The antibody covers a mostly helical face of pyridoxal kinase from Streptococcus, along with a neighboring strand and loops. The surface mixes exposed hydrophobic side chains with acidic and basic ones. All structures and binding outcomes here are computed predictions, not experimental measurements.

Target sequence: MGDNGRLYQGFDRDYVEAMKDFCQQADVIIPNLTEAALLTGSPYLEEGSYDMTTIENLLRNLSRLGPRKVILTGISFETEKIGLAYFDKETNQVIYRMRKRYQSHFYGSGDLLMAILSAGYFHNLDFLKVCDLALDFLNKVLLFTLSSGRPLKYGLCYEPYIGYLFNGINELLEEKNEK

Starting Fv: VH: EVKLEESGGGLVQPGGSMKLSCAASGFTFSGFIMDWVRQSPEKGLEWVAEIINPGDNLAIHYAESVKGRFTVSRDDSKSSVYLQMNSLRAEDTGIYYCSGDQFPYWGQGTLVTVSA VL: QVVLTQSPGIMSASPGEKVTITCSASSSLDYMYWFQQKPGTSPKLWIYSTYLKASGVPARFRGSGSGTSYSLTISRMEAEDAATYYCQQEDSDPLTFGGGTKLEIK

Backbone model:
């Protein structure tokens, strides 16, 4: 896995090709900009170098790998906001979800975001609402972790917010069951 | 259980000063974003100030109506947040709440009356 | 700053009646919060992330909306729902509240 458009030590082109093969079989992929660049063979998009049209093109190119749904993470169009772009091949819709930015980089939050979105997918929840819950939850966790003085390398302090997350998931489950 | 308790309100003349305190218990205070929100019959709920303590990046924000007159601070060793209010005006009259973790936690409020 | 305009300012509803309170934003937002306040008490977080009920909030409450238009709906009014409801946004600085909607029981 790479960062800022660069491959980490120990990764090679065979690893990237394996990721492409996996994406062809996946229904949903959740790449960051580095992964997206590697998967599409395109240049890494630096902050400030892209607009919504650029992101839409990238999302459609990622969808051509096979997945029905693509969630591109770490999107920022202005310095105060960061979030995700969602593309659904079936509806041909691109939707953005942005939140306040407290850190220039989402260390550790990508795995947690993936876990929440996967749980929502597994339970067939309204995926955009799961995205909204995940972003709200992650911002609270990130801010708490930063405010507590815990180094980010030790991971996010999500434990105080587990109840908040579970309440949100249960609400979405109740909403689904009403239909 | 998180518990917030405001104190320090009362009657004050226009142009005067007052310091409000908010004591927290039942959780790790240092990880909370803390806010002051006031309420009056004329204006309803009005956000006043926020203090975030993200390590070396202390962030303090004020509503435009109080900027330059009010100062928010915190003492994590005492699990407390403070609001120093100077150059008070009649329009500052209201119930002042402290709130934590971006609004699930609220104190009971303390009344500030600014009147000649 | 983002101005939140609630409508109506005051309303009455009979038990069992469907109630809808609206909150209009002066610019586009991504999410909305709602608070309930009864006389003599502090506000309580009621809805977060536009549509998620806070712990202990009855199932009859539902939040919805996007962009500049948000609403809080009570599917069947109960006497205990009489209160003032405030919308609030923290999506754009500075944080702002709506003017409130006082909901009374008939």
């Amino acid at each position: 896995m790479g960062d800022n458009g660069r491959l980490y030590q120990g990764f090679d082109r065979d690893y990237v090709e394996a990721m492409k093969d996996f994406c062809q079989q996946a229904d949903v992929i959740i790449p960051n900009l580095t992964e997206a660049a590697l998967l599409t063979g395109s240049p890494y998009l630096e902050e400030g170098s892209y607009d919504m049209t650029t992101i839409e093109n990238l999302l459609r190119n990622l969808s051509r790998l096979g997945p029905r749904k693509v969630i591109l993470t770490g999107i920022s169009f202005e310095t105060e906001k960061i979030g995700l772009a969602y593309f659904d091949k079936e509806t041909n819709q691109v939707i953005y979800r942005m939140r306040k930015r407290y850190q220039s980089h989402f260390y550790g939050s990508g795995d947690l975001l993936m876990a929440i979105l996967s749980a929502g997918y597994f339970h067939n929840l309204d995926f955009l609402k799961v995205c909204d819950l995940a972003l709200d939850f992650l911002n609270k966790v990130l801010l708490f972790t930063l405010s507590s003085g815990r180094p980010l390398k030790y991971g996010l302090c999500y434990e105080p917010y587990i109840g908040y997350l579970f309440n949100g998931i249960n609400e979405l489950l109740e909403e689904k069951n009403e239909k | 259980e998180v518990k917030l308790e405001e104190s320090g309100g009362g009657l004050v003349q226009p142009g005067g000063s007052m310091k409000l305190s908010c004591a927290a218990s039942g959780f790790t205070f240092s990880g909370f974003i803390m806010d002051w929100v006031r309420q009056s019959p004329e204006k309803g709920l009005e956000w006043v100030a926020e203090i975030i303590n993200p390590g070396d990046n202390l962030a303090i924000h004020y509503a435009e109506s109080v900027k330059g007159r009010f100062t928010v601070s915190r003492d994590d060793s005492k699990s407390s947040v403070y609001l120093q209010m100077n150059s008070l005006r009649a329009e500052d009259t209201g119930i002042y709440y402290c709130s934590g973790d971006q609004f699930p936690y609220w104190g009971q409020g303390t009344l500030v009356t600014v009147s000649a | 700053q983002v101005v939140l305009t609630q409508s109506p300012g005051i309303m009455s509803a009979s038990p069992g009646e469907k109630v809808t309170i609206t909150c209009s934003a002066s610019s586009s937002l991504d999410y909305m919060y709602w608070f309930q306040q009864k006389p003599g008490t502090s506000p309580k977080l009621w809805i977060y992330s536009t549509y998620l009920k806070a712990s202990g909030v009855p199932a009859r409450f539902r939040g919805s909306g996007s962009g500049t238009s948000y609403s809080l709906t009570i599917s069947r009014m109960e006497a205990e729902d009489a209160a003032t409801y405030y919308c609030q946004q923290e999506d754009s600085d500075p944080l702002t509240f709506g003017g409130g909607t006082k909901l009374e029981i008939k």

Residues are numbered sequentially along each chain, without a standard antibody scheme. Binder residues are marked VH or VL, and unmarked residues belong to the target.

At the start, CDR-L2 lies against the helices, with VL Tyr51 on Lys129 and Asp132, VL Leu52 on Leu133 and Leu172, and VL Lys53 paired with Glu171. CDR-L1 and CDR-L3 meet Arg99, Lys81 and Lys100, while the heavy chain reaches Lys140, Leu143, Leu146 and Tyr161. Each round edits the working design, meaning the best so far, and is compared with it.

Round 1 makes VL D30E/D93I, which the calculation strongly disfavors. In the working design, VL Asp30 of CDR-L1 only grazes Lys81, Met98 and Arg99, while VL Asp93 of CDR-L3 forms a salt bridge with Lys100. The edited antibody has no reliable modelled position, so its contacts cannot be read. Isoleucine cannot pair with a lysine, which may be part of the cost. Neither edit is kept.

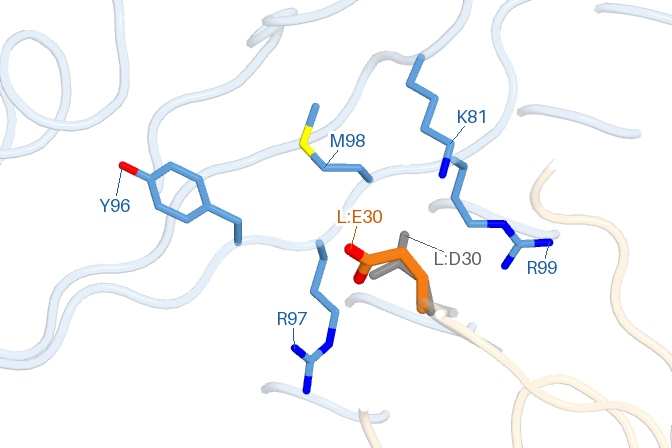
VL D30E near target Lys81, Met98 and Arg99, with the old side chain in gray, the new one in orange and target residues in blue. Dashes in these pictures mark polar contacts in a single prediction; the text counts only contacts that most of the models share.

In round 2, VH S30K/VL Y51W is predicted to strengthen binding. VL Trp51 gives up the tyrosine's hydrogen bond to the Lys129 backbone, but still rests on Lys129 and Asp132, still hydrogen-bonds to Asp132, and now reaches Leu172. An indole plausibly suits this spot because it combines a broad nonpolar face with a hydrogen-bond donor. VH Lys30 in CDR-H1 stays peripheral, brushing Ser147 and Ser148. Elsewhere, VL Ser49 gains a hydrogen bond to Arg99 and VL Tyr48 loses one to Asn167. Both edits enter the working design.

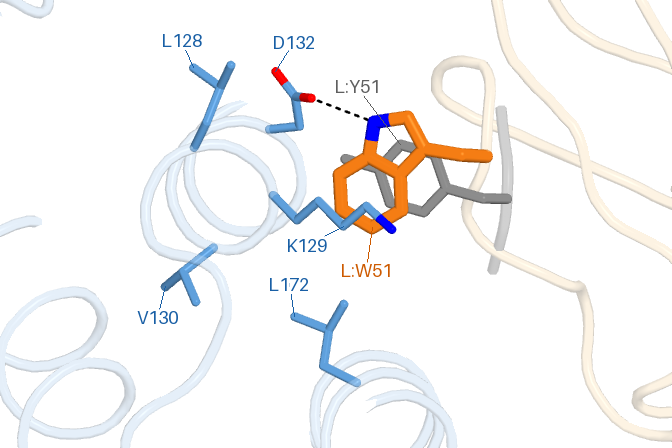
VL Y51W among target Lys129, Asp132 and Leu172.

Round 3 tries VH T28D/G31P and leaves predicted binding about the same. In CDR-H1, VH Asp28 loses the threonine's contact with Phe144, while VH Pro31 settles against Phe144 and Ser147, which the glycine only skimmed. VH Gly55 also loses its backbone hydrogen bond to Leu146. The gains and losses may cancel, and the working design is unchanged.

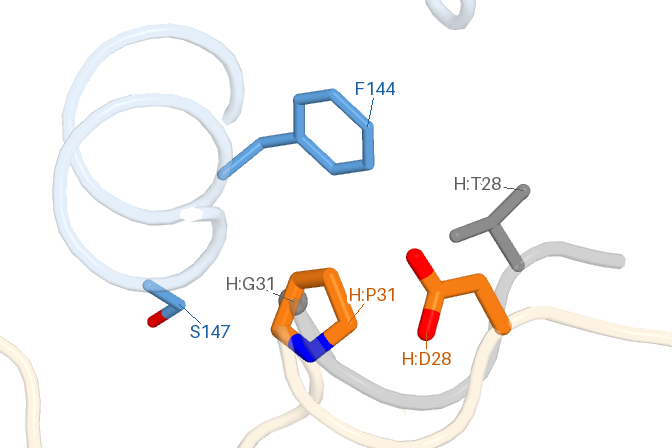
VH T28D/G31P beside target Phe144 and Ser147.

VL Y31E/S49Y, in round 4, is predicted to impair binding severely. Beforehand, VL Tyr31 lies on Arg99, and VL Ser49 of CDR-L2 hydrogen-bonds to both Arg99 and Asp136. The variant cannot be placed on the target with confidence. A tyrosine may be too large for the serine's space, and a glutamate lacks the flat ring that lay against the arginine, but the two effects cannot be separated. The pair is dropped.

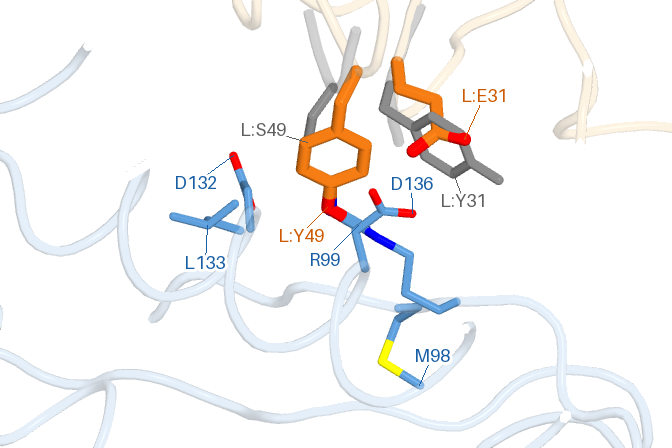
VL Y31E/S49Y near target Arg99, Asp132 and Asp136.

Round 5 brings VH G31A/VL W51Y, and the calculation disfavors it. VL Tyr51 recovers its hydrogen bond to the Lys129 backbone but does not reach Leu172, and VL Ser49 loses its bond to Arg99. VH Ala31 adds contact with Phe144. Read alongside round 2, this suggests that tryptophan's larger surface is worth more than tyrosine's extra hydrogen bond, although both comparisons include a second edit. The working design keeps VH Gly31 and VL Trp51.

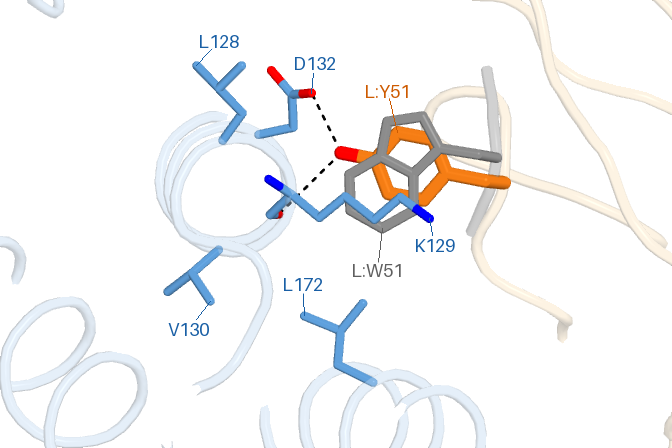
VL W51Y next to target Lys129, Asp132 and Leu172.

With VH P54R/VL K53R in round 6, predicted binding improves. VL Lys53 rested on Glu171 and formed a salt bridge with it, whereas VL Arg53 bridges to both Glu171 and Glu178. The broad guanidinium group is well suited to sharing its charge among neighboring glutamates. VH Arg54 in CDR-H2, like the proline before it, makes only glancing contact around Leu146 and Ser147, so the light-chain edit is the likelier contributor. Both are carried forward.

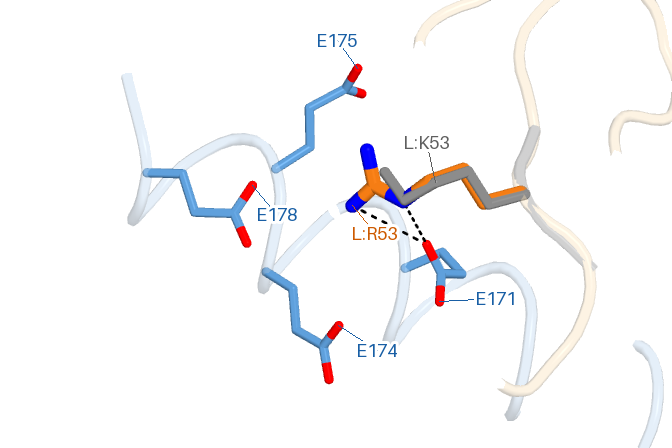
VL K53R facing target Glu171, Glu174, Glu175 and Glu178.

Round 7 tests VH R54G/VL L52N, a pair predicted to weaken binding greatly. VL Leu52 sat against Leu133 and Leu172, while VL Asn52 hardly reaches Leu133 and leaves Leu172 altogether. A polar amide is probably a poor cover for these leucines. VL Ser49 also loses its hydrogen bond to Asp136. VH Gly54 remains as marginal to the interface as the arginine was, though it could make its loop more flexible. Both edits are discarded.

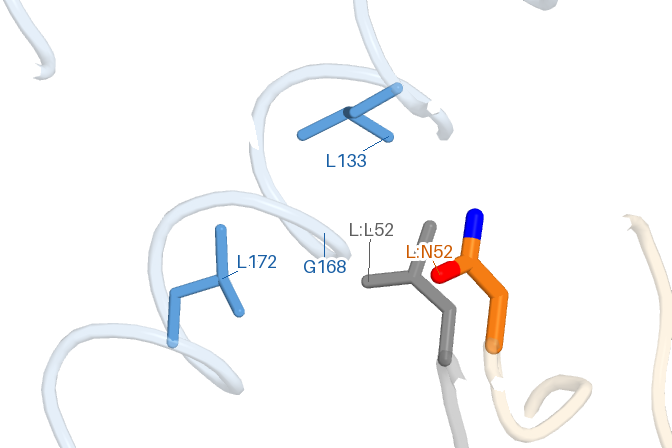
VL L52N opposite target Leu133, Gly168 and Leu172.

For round 8 the edits are VH F32V/VL D30G, and the calculation shows no clear preference. VH residue 32 only skims Tyr161 as either phenylalanine or valine. VL Gly30 gives up the aspartate's contact with Met98 and has no lasting partner, so that contact appears dispensable. The working design stays as it is.

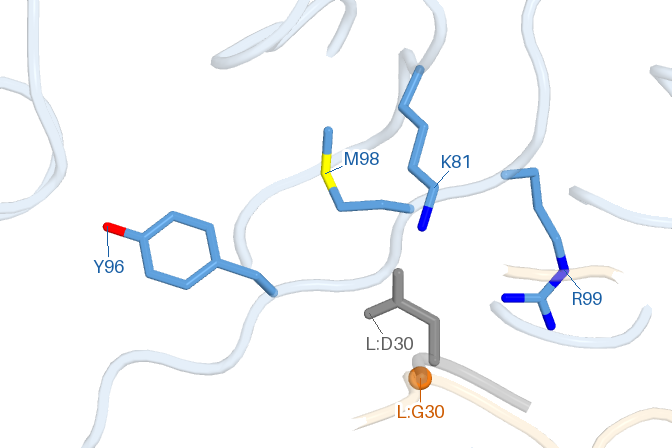
VL D30G near target Lys81, Tyr96, Met98 and Arg99.

Round 9 introduces VH N57D/VL L52F, which is favored by the calculation. VL Phe52 keeps the leucine's contacts with Leu133 and Leu172 and extends to Lys129 and Gly168. The ring probably fills this hollow between helices more completely, helped by the absence of a side chain on Gly168. Nearby, VL Tyr33 takes over the hydrogen bond to Asp136 from VL Ser49, which now simply rests against it, and VL Asp30 bonds to the Met98 backbone. VH residue 57 in CDR-H2 has no persistent target contact before or after. Both edits join the working design.

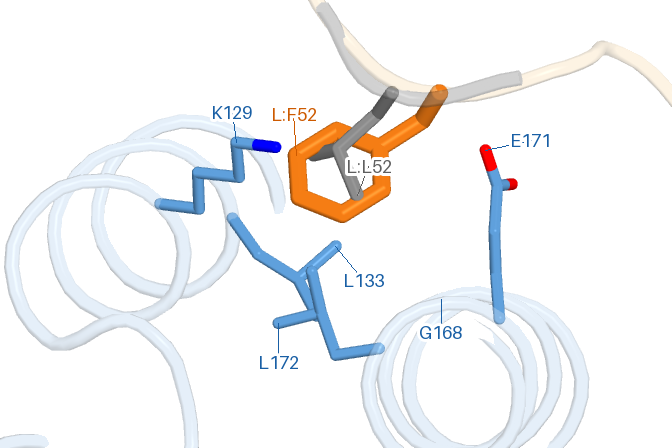
VL L52F among target Lys129, Leu133, Gly168 and Leu172.

In round 10, VH D101G/VL W51Y is heavily disfavored by the calculation. VH Asp101 in CDR-H3 holds Lys140 through a salt bridge and a backbone hydrogen bond, and also bonds to Tyr161. The glycine keeps none of this. VL Tyr51 stays on Lys129 but loses Asp132. The same reversion accompanied a smaller drop in round 5, so removing the aspartate probably adds a cost of its own. Neither edit is adopted.

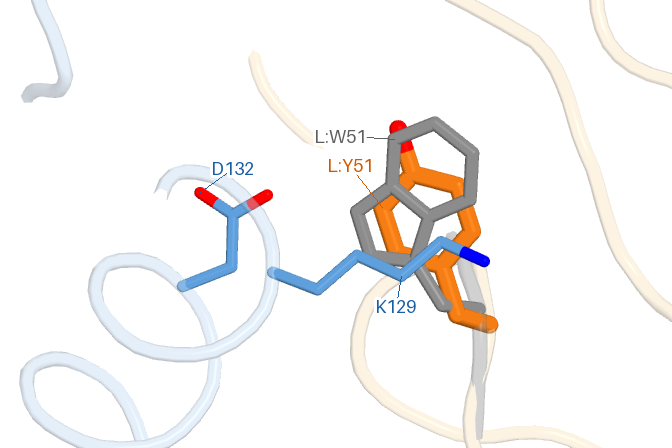
VL W51Y beside target Lys129 and Asp132.

Round 11 pairs VH I33L/VL F52I, and predicted binding weakens. VH Ile33 in CDR-H1 touches Tyr102 and Leu143, but the leucine retains only Tyr102. VL Ile52 keeps Leu133 while letting go of Lys129, Gly168 and Leu172. The hydrogen bonds from VH Asp101 to Tyr161 and from VL Tyr33 to Asp136 also disappear. Both new side chains are hydrophobic, which suggests that shape and reach matter as well. The pair is set aside.

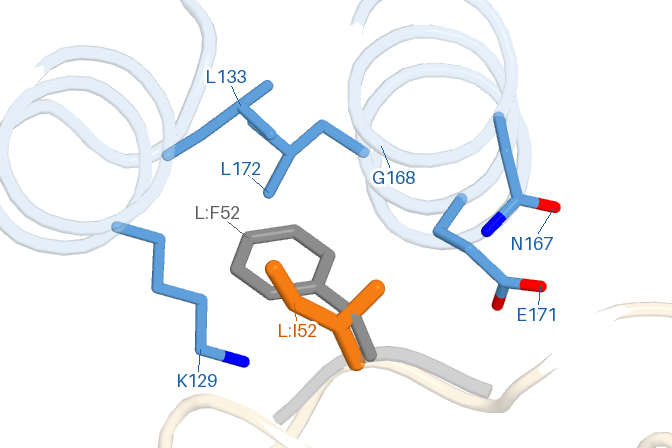
VL F52I facing target Lys129, Leu133, Gly168 and Leu172.

VH G31Y/G55E, in round 12, makes little difference to predicted binding. VH Tyr31 trades the glycine's backbone hydrogen bond to Ser147 for contact with Phe144, Ser147 and Ser148, and VH Glu55 just brushes Leu146 and Gly149. VL Tyr48 gains hydrogen bonds to Asn167 and to the backbones of Tyr164 and Gly168. The contacts do not explain why these additions bring no benefit. Neither edit is retained.

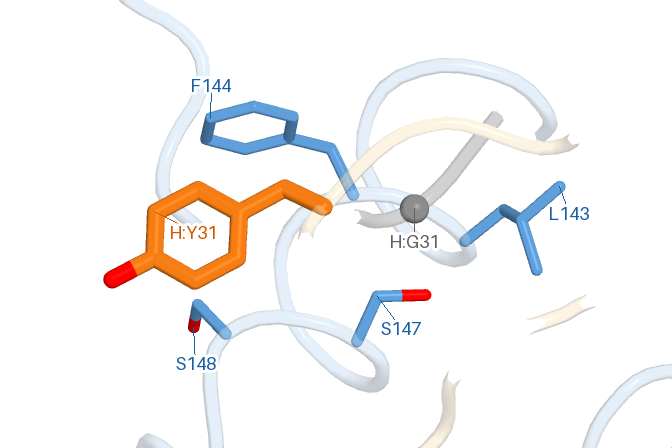
VH G31Y by target Leu143, Phe144, Ser147 and Ser148.

Round 13 makes VH F27L/R54N and is essentially neutral in the calculation. VH Phe27 only grazed Pro160, and VH Arg54 only grazed Tyr102 and Leu146. Neither replacement holds a target contact. This apparent tolerance at VH 54 supports the inference that the light-chain edits drove rounds 6 and 7. The working design is left alone.

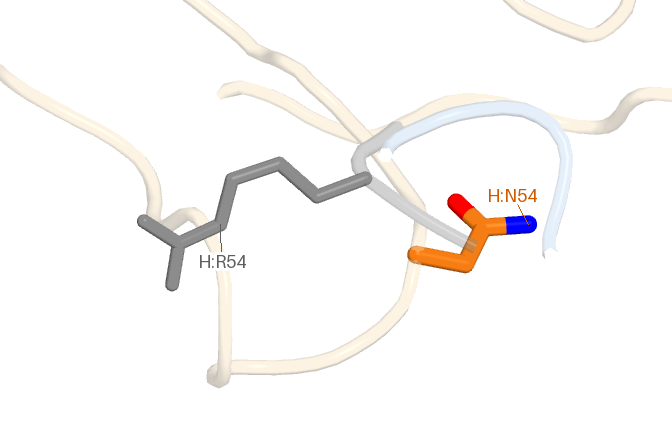
VH R54N, with the old binder laid onto the new pose and no target residue close enough to be drawn.

Round 14 uses VL D30S/F52I, which is predicted to impair binding. VL Ser30 loses the aspartate's hydrogen bond to the Met98 backbone, and VL Ile52 again contacts only Leu133. As in round 11, the hydrogen bond to Asp136 passes from VL Tyr33 back to VL Ser49, and here VL Trp51 also shifts from Asp132 toward Leu172. Because a glycine at VL 30 was tolerated, the missing phenylalanine ring is the more probable cause. The edits are not kept.

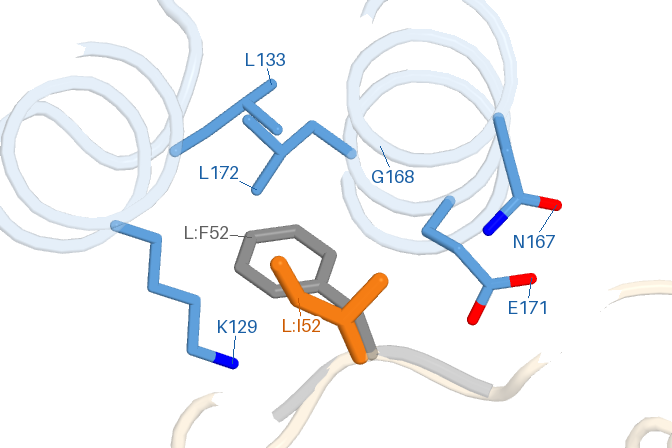
VL F52I near target Lys129, Leu133, Gly168 and Leu172.

With VH G55H/VL D30Y in round 15, the calculation finds no appreciable change. VH His55 lies against Gly149. VL Tyr30 exchanges the hydrogen bond to Met98 for contact along the strand at Tyr96, Arg97 and Met98. Both positions seem to have room for a ring without gaining from one, and the working design stands.

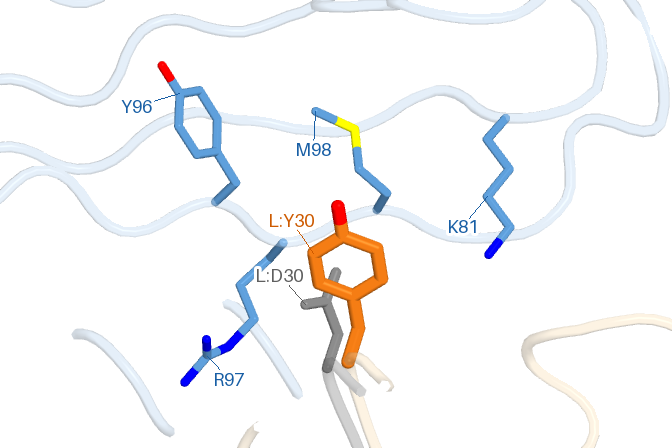
VL D30Y alongside target Tyr96, Arg97 and Met98.

In round 16, VL S49E/D93E is predicted to weaken binding sharply. VL Glu49 forms a salt bridge with Arg99 but also presses its negative charge against Asp136, and the hydrogen bonds from VL Tyr33 to Asp136 and from VL Trp51 to Asp132 are lost. VL Glu93 keeps the aspartate's charge yet fails to hold Lys100, perhaps because the longer chain misplaces it. Charge repulsion and the lost salt bridge could both contribute. Neither edit is carried forward.

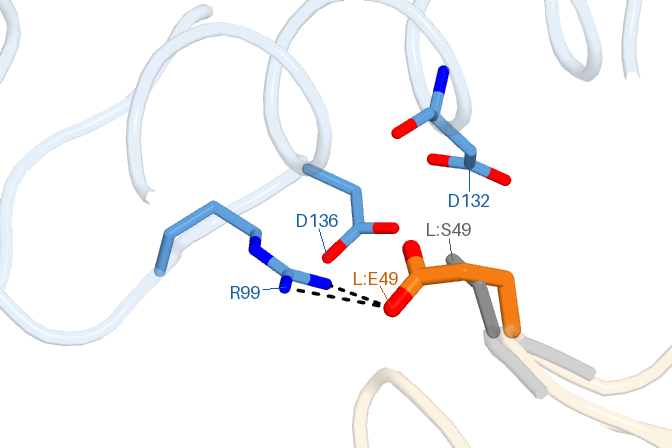
VL S49E among target Arg99, Asp132 and Asp136.

The best design overall is the one reached in round 9, carrying VH S30K/P54R/N57D and VL Y51W/L52F/K53R. It is predicted to bind much more strongly than the starting Fv, and its interface is modelled with confidence.

Final Fv: VH: EVKLEESGGGLVQPGGSMKLSCAASGFTFKGFIMDWVRQSPEKGLEWVAEIINRGDDLAIHYAESVKGRFTVSRDDSKSSVYLQMNSLRAEDTGIYYCSGDQFPYWGQGTLVTVSA VL: QVVLTQSPGIMSASPGEKVTITCSASSSLDYMYWFQQKPGTSPKLWIYSTWFRASGVPARFRGSGSGTSYSLTISRMEAEDAATYYCQQEDSDPLTFGGGTKLEIK

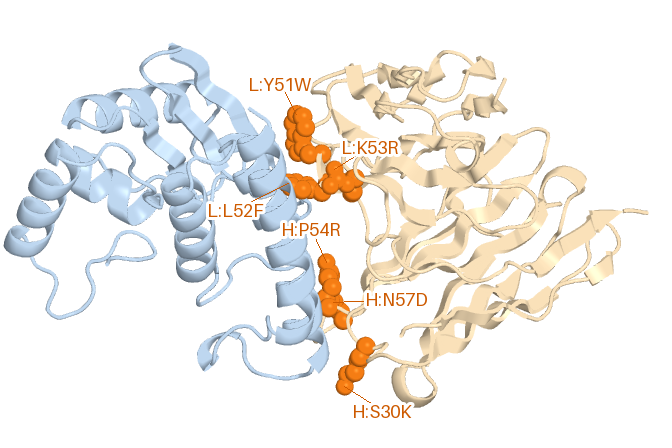
The final complex, with the target in pale blue, the binder in pale orange and the side chains that differ from the start as orange spheres.

Since edits always came in pairs, the preferences of single positions are inferences. The predictions favor large aromatic side chains in CDR-L2: tryptophan at VL 51 against Lys129 and Asp132, and phenylalanine at VL 52 over Leu133, Gly168 and Leu172. Next to them, they favor arginine at VL 53 facing the acidic helix, where it pairs with Glu171 and Glu174 in the final model. They also favor keeping a small serine at VL 49 between Arg99 and Asp136, tyrosine at VL 31 on Arg99, isoleucine at VH 33 on Tyr102 and Leu143, and aspartates at VH 101 and VL 93 for Lys140 and Lys100.

The changes to avoid, by the same predictions, are a smaller or polar side chain at VL 52, a return to tyrosine at VL 51, bulk or negative charge at VL 49, and replacement of either lysine-pairing aspartate, even by glutamate at VL 93. Peripheral positions such as VH 31, VH 55 and VL 30 accept some very different side chains, but added bulk there brings no predicted gain.